Mutations in a minibinder against a YdhG-like domain-containing protein

The target was a YdhG-like domain-containing protein, and the sequence used may cover only one domain of it.

Target sequence: MGSRKSPSAGSVADYIAGLSPRLRGDVEALRCAILASADDIGEEIKWNAPSFYTGEHFATMRLNGKVPLQLILHLGAKKSSIAHDSIEDPQRLLQWLGPDRACISFRSPGAVAKQVAPVQHIVRQWVHHVPARAAG

Starting minibinder, 89 residues: MSSLEEKYKKDILKIAKKFNIDEKNAINGIMGVLITHSDEDIPEILKIFSEKKNLEDFEKRIDEVENLPPEAEKEELKALLKDFFEKLQ

Computed backbone of the complex, before any changes:
């Protein structure tokens, strides 16, 4: 019991269906905002949470941590850093955790819906720093 | 594989072997903790994972710290883990 932290769901859709009603709306809104930010963004459960990729994974959700919902933006194995000023963030949504990671925190119900545009602006820029899905 | 997972995979697998934890479960669980923490905190978190006799107790302590505000998280995590390990010695 205590050693297992993963949900029993195999897909992001199943994961969301298993969430409390309090969280489900915000998580679905964030999922949709991310998937709409660029062509060819995929999704799967990785590290026991919804995760997103273009070729390498670049984004992972964190629920029930420091705040109800966070989006962690990160890099694949081939790139170990991203210049802070290479991402326009006029609303200062990003908190940098290291040279290869930053997070956006959603502190209250409905916060995702109010910030879709600036979140998508950040995600579109971040995706340019990760490998695209192979064409073959 | 993320840059963070690539950097710490060997450490995570050593922890899995030491405590007889399935490698996939160890990677999933430990990465879930690491990815939300600053680079300066991660080495201490891994050291504590590697020294912990019972991973379940450590996971419980980490979950308690993860509910703290970010500004206090580093010092509170260190204090909780120090107290916890001292009681195990």
């Amino acid at each position: 019991m205590g050693s297992r932290k993963s949900p029993s769901a195999g897909s992001v859709a199943d994961y969301i269906a298993g969430l409390s009603p309090r969280l489900r709306g915000d998580v679905e809104a964030l999922r949709c905002a991310i998937l709409a930010s660029a062509d060819d963004i995929g999704e799967e459960i990785k590290w026991n949470a919804p995760s997103f990729y273009t070729g390498e994974h670049f984004a992972t959700m964190r629920l029930n941590g420091k705040v109800p919902l966070q989006l962690i933006l990160h890099l694949g194995a081939k790139k170990s850093s991203i210049a802070h000023d290479s991402i326009e963030d006029p609303q200062r949504l990003l908190q940098w955790l290291g040279p290869d990671r930053a997070c956006i925190s959603f502190r209250s119900p409905g916060a995702v819906a109010k910030q879709v545009a600036p979140v998508q602006h950040i995600v579109r820029q971040w995706v340019h720093h990760v490998p695209a899905r192979a064409a073959g | 594989m993320s840059s963070l997972e690539e950097k710490y995979k060997k450490d995570i697998l050593k922890i899995a072997k030491k405590f007889n934890i399935d490698e996939k479960n160890a990677i999933n669980g430990i990465m879930g903790v690491l990815i939300t923490h600053s680079d300066e905190d991660i080495p201490e978190i891994l050291k504590i994972f590697s020294e912990k006799k019972n991973l379940e107790d450590f996971e419980k302590r980490i979950d308690e710290v993860e509910n703290l505000p970010p500004e206090a998280e580093k010092e509170e995590l260190k204090a909780l883990l120090k107290d916890f390990f001292e009681k195990l010695q």

The site on the target combined strand residues, including Arg62, Ile72, Leu97 and Arg101, with loops carrying Trp47, His74 to Ala77, and Asp100. It thus offered aromatic and aliphatic surface alongside charged groups and accessible backbone. The helical binder met it mainly through its N-terminus, helix 2 and the start of helix 3.

Every structure and outcome described here was computed, and none was measured. Each mutant was made from, and compared with, the best design up to that point, called the parent.

1. T36S and H37G trimmed neighboring residues at the end of binder helix 2. Thr36 lay against target Arg62 and Ile72, and the backbone of His37 hydrogen-bonded to target Arg101. The mutant ranked level with the parent and was not kept. Ser36 still reached Arg62, though not Ile72. Gly37 preserved the bond to Arg101, which needs no side chain, so the atoms removed probably contributed little.

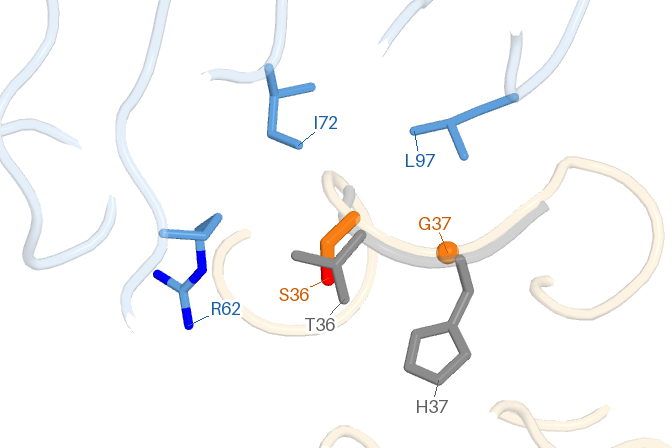
T36S and H37G beside target Arg62, Ile72 and Leu97, with old side chains gray, new ones orange and target residues blue. Dashes in these pictures mark polar contacts in a single prediction; some don't hold up in repeat predictions, and the text doesn't count them.

2. I35K was paired with S38P. Ile35, in binder helix 2, packed against target Trp47, Ile72 and His74 and bonded to Arg101 through its backbone, while the loop residue Ser38 only grazed target Leu97 and Arg101. This was a much poorer predicted binder, with no reliable placement on the target. A charge in a largely nonpolar patch was a plausible cause, although proline could also have distorted the loop.

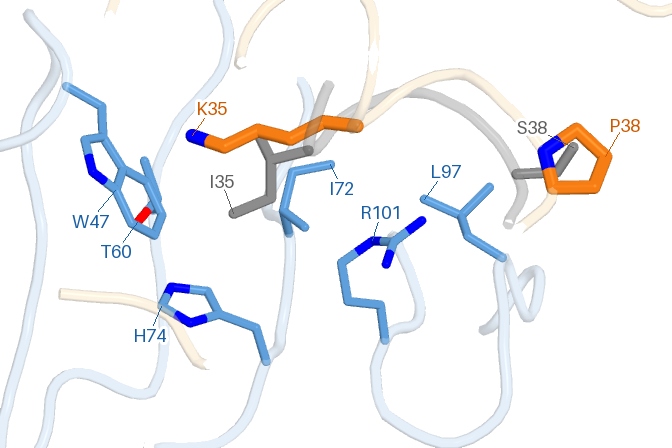
I35K and S38P overlaid on the parent's pose, near target Trp47, Ile72, His74 and Arg101.

3. E5A and E73N replaced two binder glutamates. Glu5, in helix 1, rested on target Trp47 and hydrogen-bonded to it, and Glu73, in helix 5, formed a salt bridge with target Lys66. The mutant ranked far lower, and its bound position was uncertain. Alanine has no side-chain hydrogen-bond acceptor and asparagine has no charge, so either loss could have been responsible.

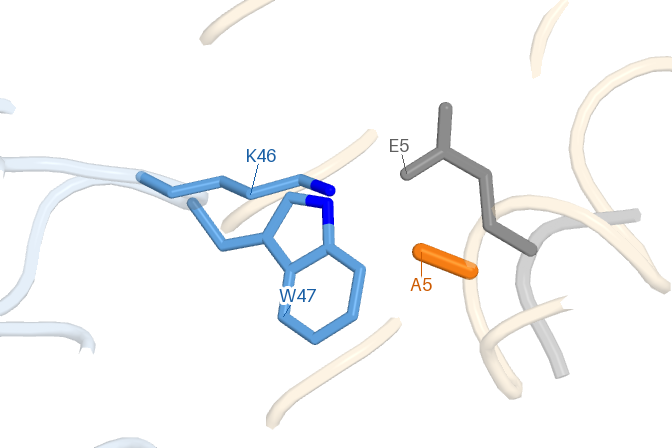
E5A overlaid on the parent's pose, with target Lys46 and Trp47.

4. S2Y and N67G altered two binder loop positions. Ser2 sat against target Trp47, whereas Asn67 had no consistent contact with the target. The pair gave a far poorer predicted binder, for which no trustworthy complex emerged. Tyrosine may have crowded the N-terminal contacts or glycine may have loosened its loop, and this mutant alone could not distinguish the two.

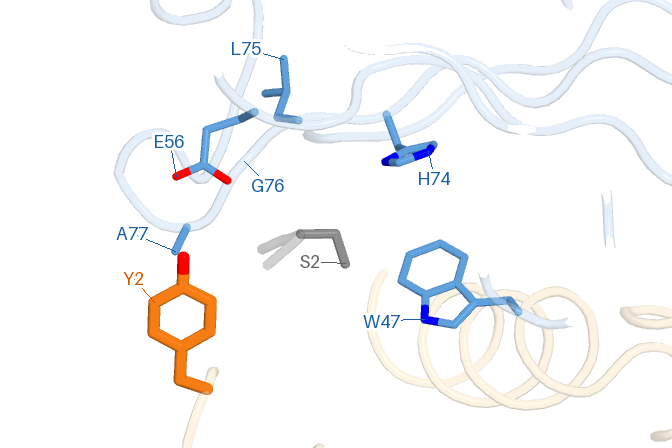
S2Y placed on the parent's pose, among target Trp47, Glu56 and His74 to Ala77.

5. N67W put a large aromatic residue at the same binder loop position, where asparagine had not engaged the target. The ranking was essentially unchanged, and the parent was retained. Trp67 found no lasting partner either, suggesting that the position lay too far from the site for added bulk to matter.

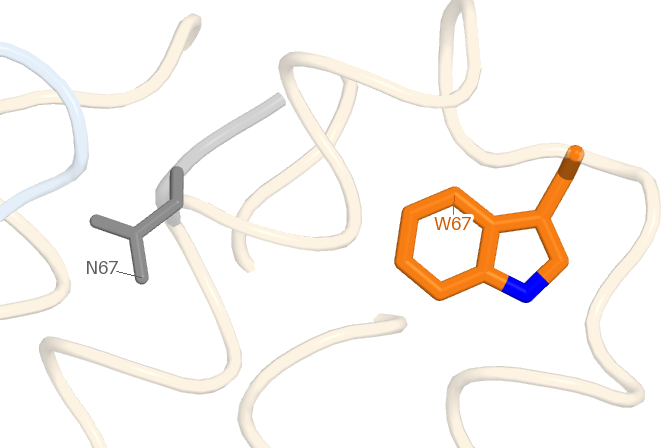
N67W with the parent overlaid on the mutant's pose and no target residue near enough to draw.

6. E5N shortened and neutralized the binder residue that hydrogen-bonded to target Trp47, and E59H changed a helix 4 residue with no regular target contact. The mutant fell far below the parent in rank and could not be placed with confidence. Its interface location made Glu5 the likelier cause, in line with mutant 3, but an effect of His59 on the fold was not excluded.

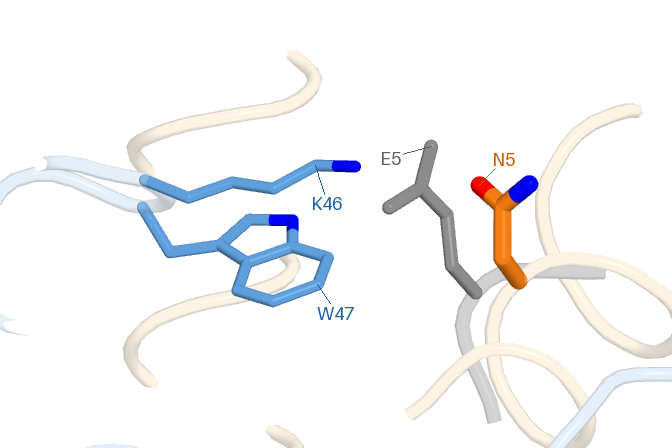
E5N next to target Lys46 and Trp47.

7. E5Y and E73D returned to the binder glutamates that contacted target Trp47 and Lys66, respectively. The result was a poorer predicted binder, again without a dependable pose, though the drop was smaller than for mutant 3. Tyrosine might have preserved some packing, or aspartate some attraction to the lysine, but the models could confirm neither idea.

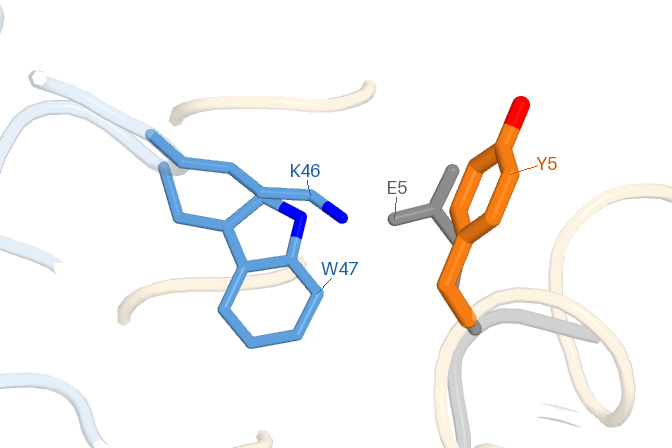
E5Y superimposed on the parent's pose, beside target Lys46 and Trp47.

8. M31Q was combined with S38L. Met31, in binder helix 2, lay on target Trp47, and Ser38 brushed target Leu97 and Arg101. This mutant ranked much lower, and its binding mode was unresolved. A polar amide would be expected to cover an indole ring less well than methionine does, although the leucine may have shared the blame.

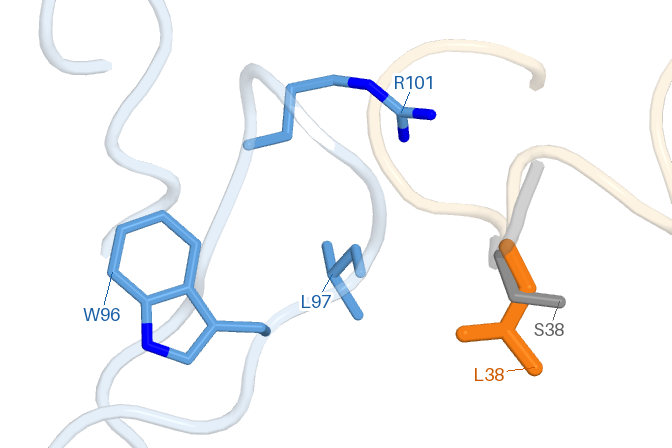
S38L near target Trp96, Leu97 and Arg101.

9. S2Y was made alone, replacing the small binder residue beside target Trp47. It was a far poorer predicted binder and had no convincing pose. The tyrosine was therefore enough to produce a drop like that of mutant 4. Most likely the ring did not fit where the binder's N-terminus passed between target Trp47 and the loop from His74 to Ala77.

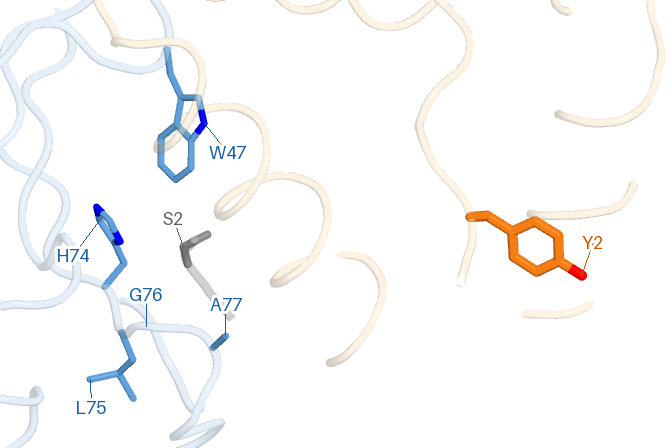
S2Y overlaid on the parent's pose, with target Trp47 and His74 to Ala77.

10. D39S and A79E changed binder helices 3 and 5. Asp39 made a backbone hydrogen bond with target Leu97 and a salt bridge with Arg101, while lying near the like charge of target Asp100. Ala79 had no stable contact. The mutant ranked far higher and became the parent. In a shifted pose, Ser39 hydrogen-bonded to Asp100 through both backbone and side chain, and Glu79 stayed unengaged. Binder Ser3 exchanged its bond to Asp100 for bonds to target Glu56 and the Ala77 backbone, while binder Met1 released Ala77 and Leu4 left Arg101. Replacing charge repulsion with hydrogen bonding was the likeliest explanation, though D39S was not tested alone.

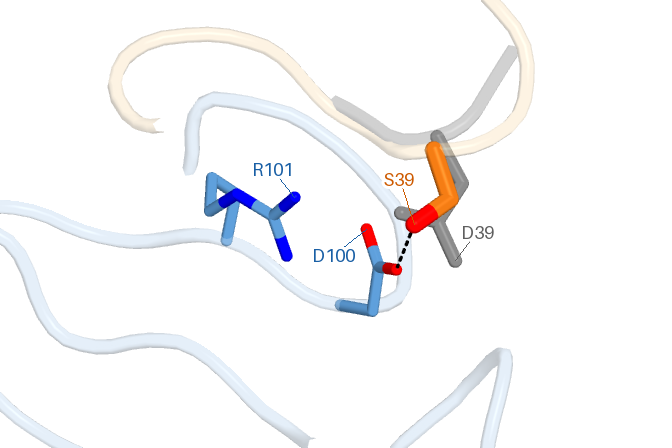
D39S with target Asp100 and Arg101.

11. L4W and I35T were introduced together. Leu4, in binder helix 1, now rested on target Gly76 and Ala77, and binder Ile35 covered target Trp47 and His74 while its backbone bonded to Arg101. A much poorer predicted binder resulted, with no well-defined complex. The smaller, more polar threonine may have packed inadequately against the aromatic residues, and tryptophan may have crowded the target loop.

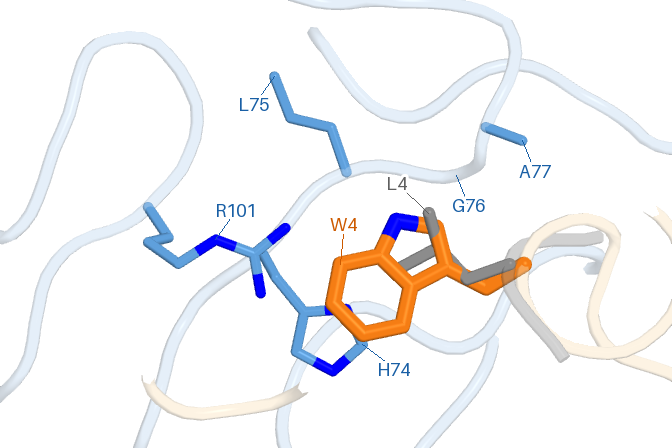
L4W beside target His74 to Ala77 and Arg101.

12. L4W was next paired with E76Q. Binder Leu4 touched target Gly76 and Ala77, and Glu76, in binder helix 5, formed a salt bridge with target Arg62. The mutant ranked lower. The pose moved, with Trp4 contacting target Trp47, Gly76, Ala77 and Arg101 and hydrogen-bonding to His74, and binder Glu6 pairing with target Arg133. However, Gln76 held no steady contact, and binder Ser3 lost its backbone bond to target Glu56. The added contacts apparently did not repay these losses. The milder drop suggested that I35T had added to the penalty in mutant 11.

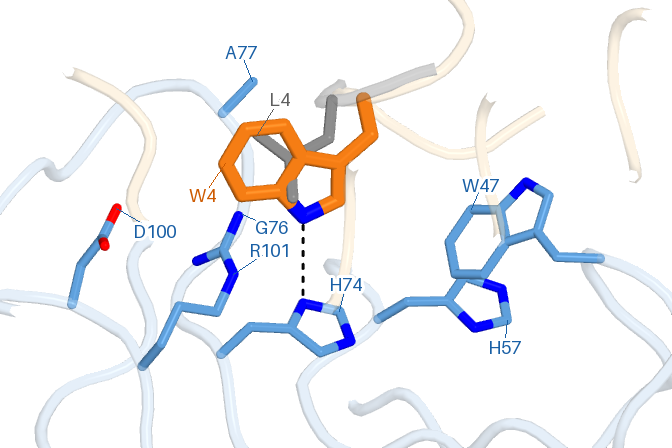
L4W among target Trp47, His74, Gly76, Ala77 and Arg101.

13. L4F alone replaced the binder leucine lying on target Gly76 and Ala77. It made a poorer predicted binder. Phe4 packed against target Arg101 instead of the loop, and binder Glu5 gained packing on target Trp47. Together with the tryptophan mutants, this suggested that leucine fitted the loop better than a larger aromatic side chain.

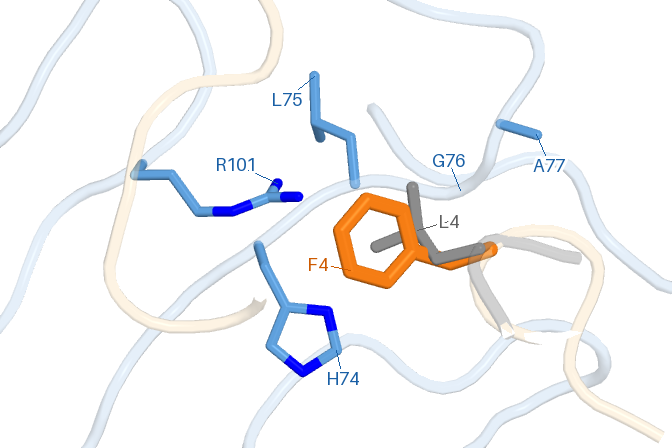
L4F with target His74 to Ala77 and Arg101.

14. P70S changed a binder loop residue with no persistent target contact, and L80Q changed a helix 5 residue that leaned on target Arg62. The mutant was a better predicted binder, and both mutations were carried forward. Ser70 remained off the interface, Gln80 only skimmed Arg62, and binder Ser38 lost its packing on target Gly98. These contacts did not explain the gain.

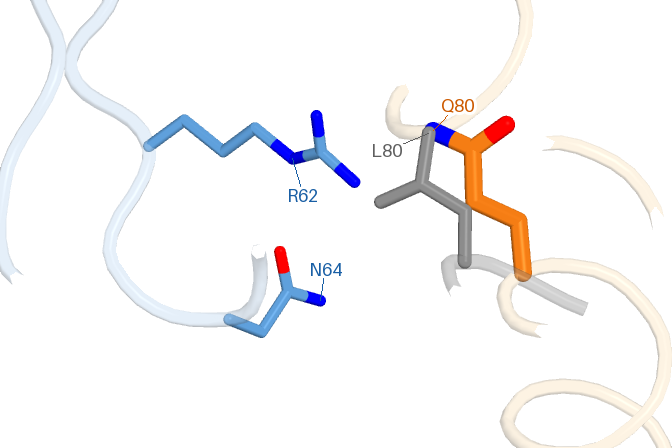
L80Q near target Arg62 and Asn64.

15. I35L and S38L placed leucines in binder helix 2 and the following loop. Ile35 packed against target Trp47 and His74, and Ser38 by now hydrogen-bonded to target Asp100. The mutant ranked below its parent. Leu35 kept Trp47 and the backbone bond to target Arg101 but traded His74 for target Thr60 and Ile72, while Leu38 lay on target Leu97. The pose shifted, taking binder Ser2 off Trp47 and moving binder Leu4 from target Gly76 and Ala77 to Trp47 and His74. Either the altered branching at position 35 or the lost hydroxyl at 38 could have been the cause.

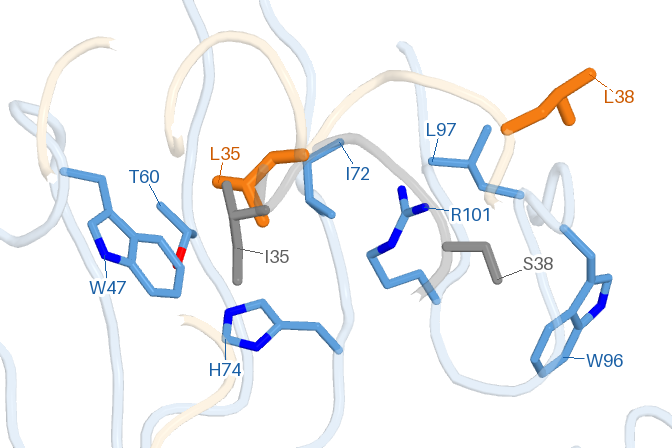
I35L and S38L with target Trp47, Thr60, Ile72, His74, Leu97 and Arg101.

16. E76W replaced the binder glutamate paired with target Arg62. The mutant was a poorer predicted binder. Trp76 settled against target Gln70, while Arg62 lost contact with binder Thr36 and bonded to binder Gln80 and Asp83. These substitute partners seemingly did not make up for the original salt bridge, which was also missing in mutant 12.

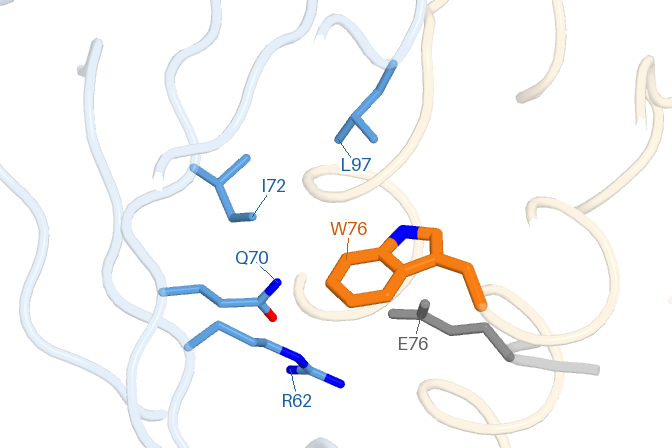
E76W beside target Arg62, Gln70, Ile72 and Leu97.

17. K52G removed the side chain of a binder loop residue that had no sustained contact with the target. The mutant ranked higher and was adopted as the parent. Gly52 did not engage the target either, so the contacts offered no explanation. Glycine may have eased the loop's backbone geometry, but this remained conjecture.

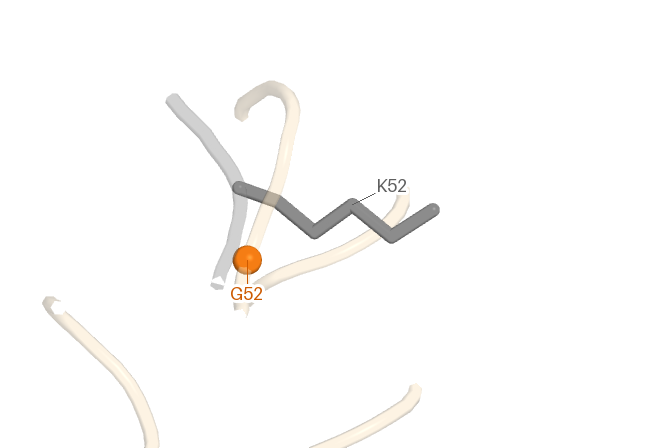
K52G, with no target residue close enough to be shown.

18. M31T put a short, branched residue in binder helix 2, where methionine had lain on target Trp47. It ranked far lower. Thr31 still touched Trp47, but the binder moved. Its Ser3 gave up side-chain bonds to target Glu56 and Ala77 for backbone bonds with Leu75 and Gly76, and its Leu4 left Gly76. Methionine's long, nonpolar side chain probably set the proper spacing over the indole, a reading also consistent with the glutamine in mutant 8.

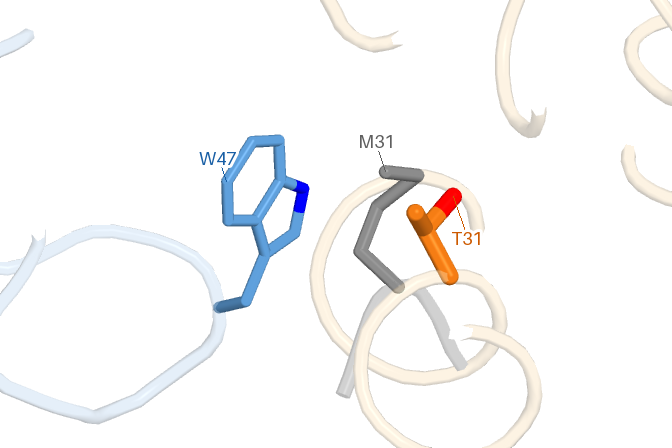
M31T and target Trp47.

19. I35Y enlarged the binder residue that sat against target Trp47 and His74. This gave a poorer predicted binder. Tyr35 retained Trp47 and the backbone bond to target Arg101, reached target Thr60 and Ile72, and hydrogen-bonded to the backbone of target Met61, but it lost His74. The pose shifted, and binder Ser3 again lost its side-chain bonds to target Glu56 and Ala77. The larger ring appeared to gain its contacts by displacing others.

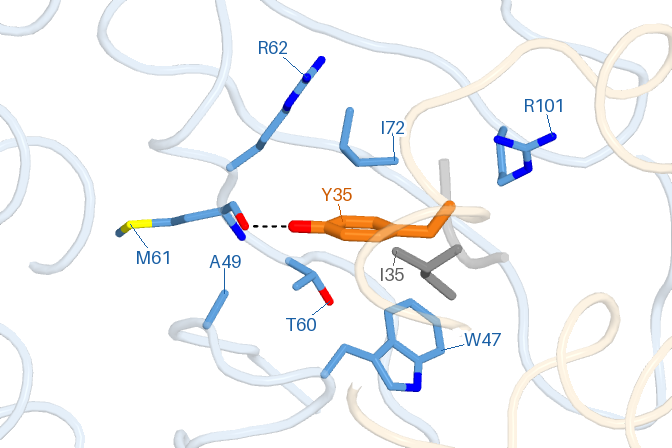
I35Y among target Trp47, Thr60, Met61, Ile72 and Arg101.

The best design overall was mutant 17, which carried D39S, K52G, P70S, A79E and L80Q. It ranked far higher than the starting design, and its interface was predicted with confidence.

Final sequence: MSSLEEKYKKDILKIAKKFNIDEKNAINGIMGVLITHSSEDIPEILKIFSEGKNLEDFEKRIDEVENLPSEAEKEELKEQLKDFFEKLQ

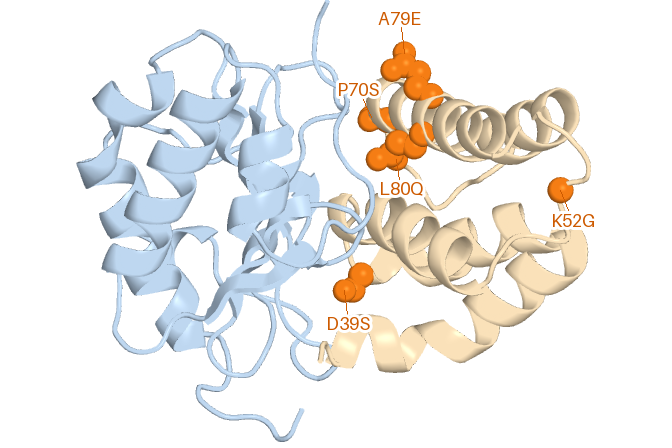
The final complex, with the target pale blue, the binder pale orange and side chains that differ from the start as orange spheres.

The predictions favored a binder that surrounded target Trp47 with a small Ser2, a hydrogen-bonding Glu5, Asn28, a long nonpolar Met31 and a branched aliphatic Ile35. In the final model, Glu5 also paired with target Lys46, and Ile35 also touched target His74. Alongside, the hydroxyl of binder Ser3 bonded to target Glu56 and Ala77, and binder Leu4 fitted against target Gly76 and Ala77.

Around target Asp100, the models preferred small, neutral hydrogen-bonding residues, namely binder Ser38 and Ser39, and the largest gain accompanied removal of a negative charge there. Target Arg101 was held mostly by the backbone of binder residues 34, 35 and 37, whereas target Arg62 was best served by an acidic partner at binder position 76.

Single mutations argued against aromatic residues at binder positions 2, 4, 35 and 76, and against threonine at 31. Paired mutations argued, less directly, against replacing Glu5 or Ser38 and against lysine or threonine at 35. Extra contacts did not ensure a better predicted binder, particularly when they displaced the binder's N-terminal residues from their partners.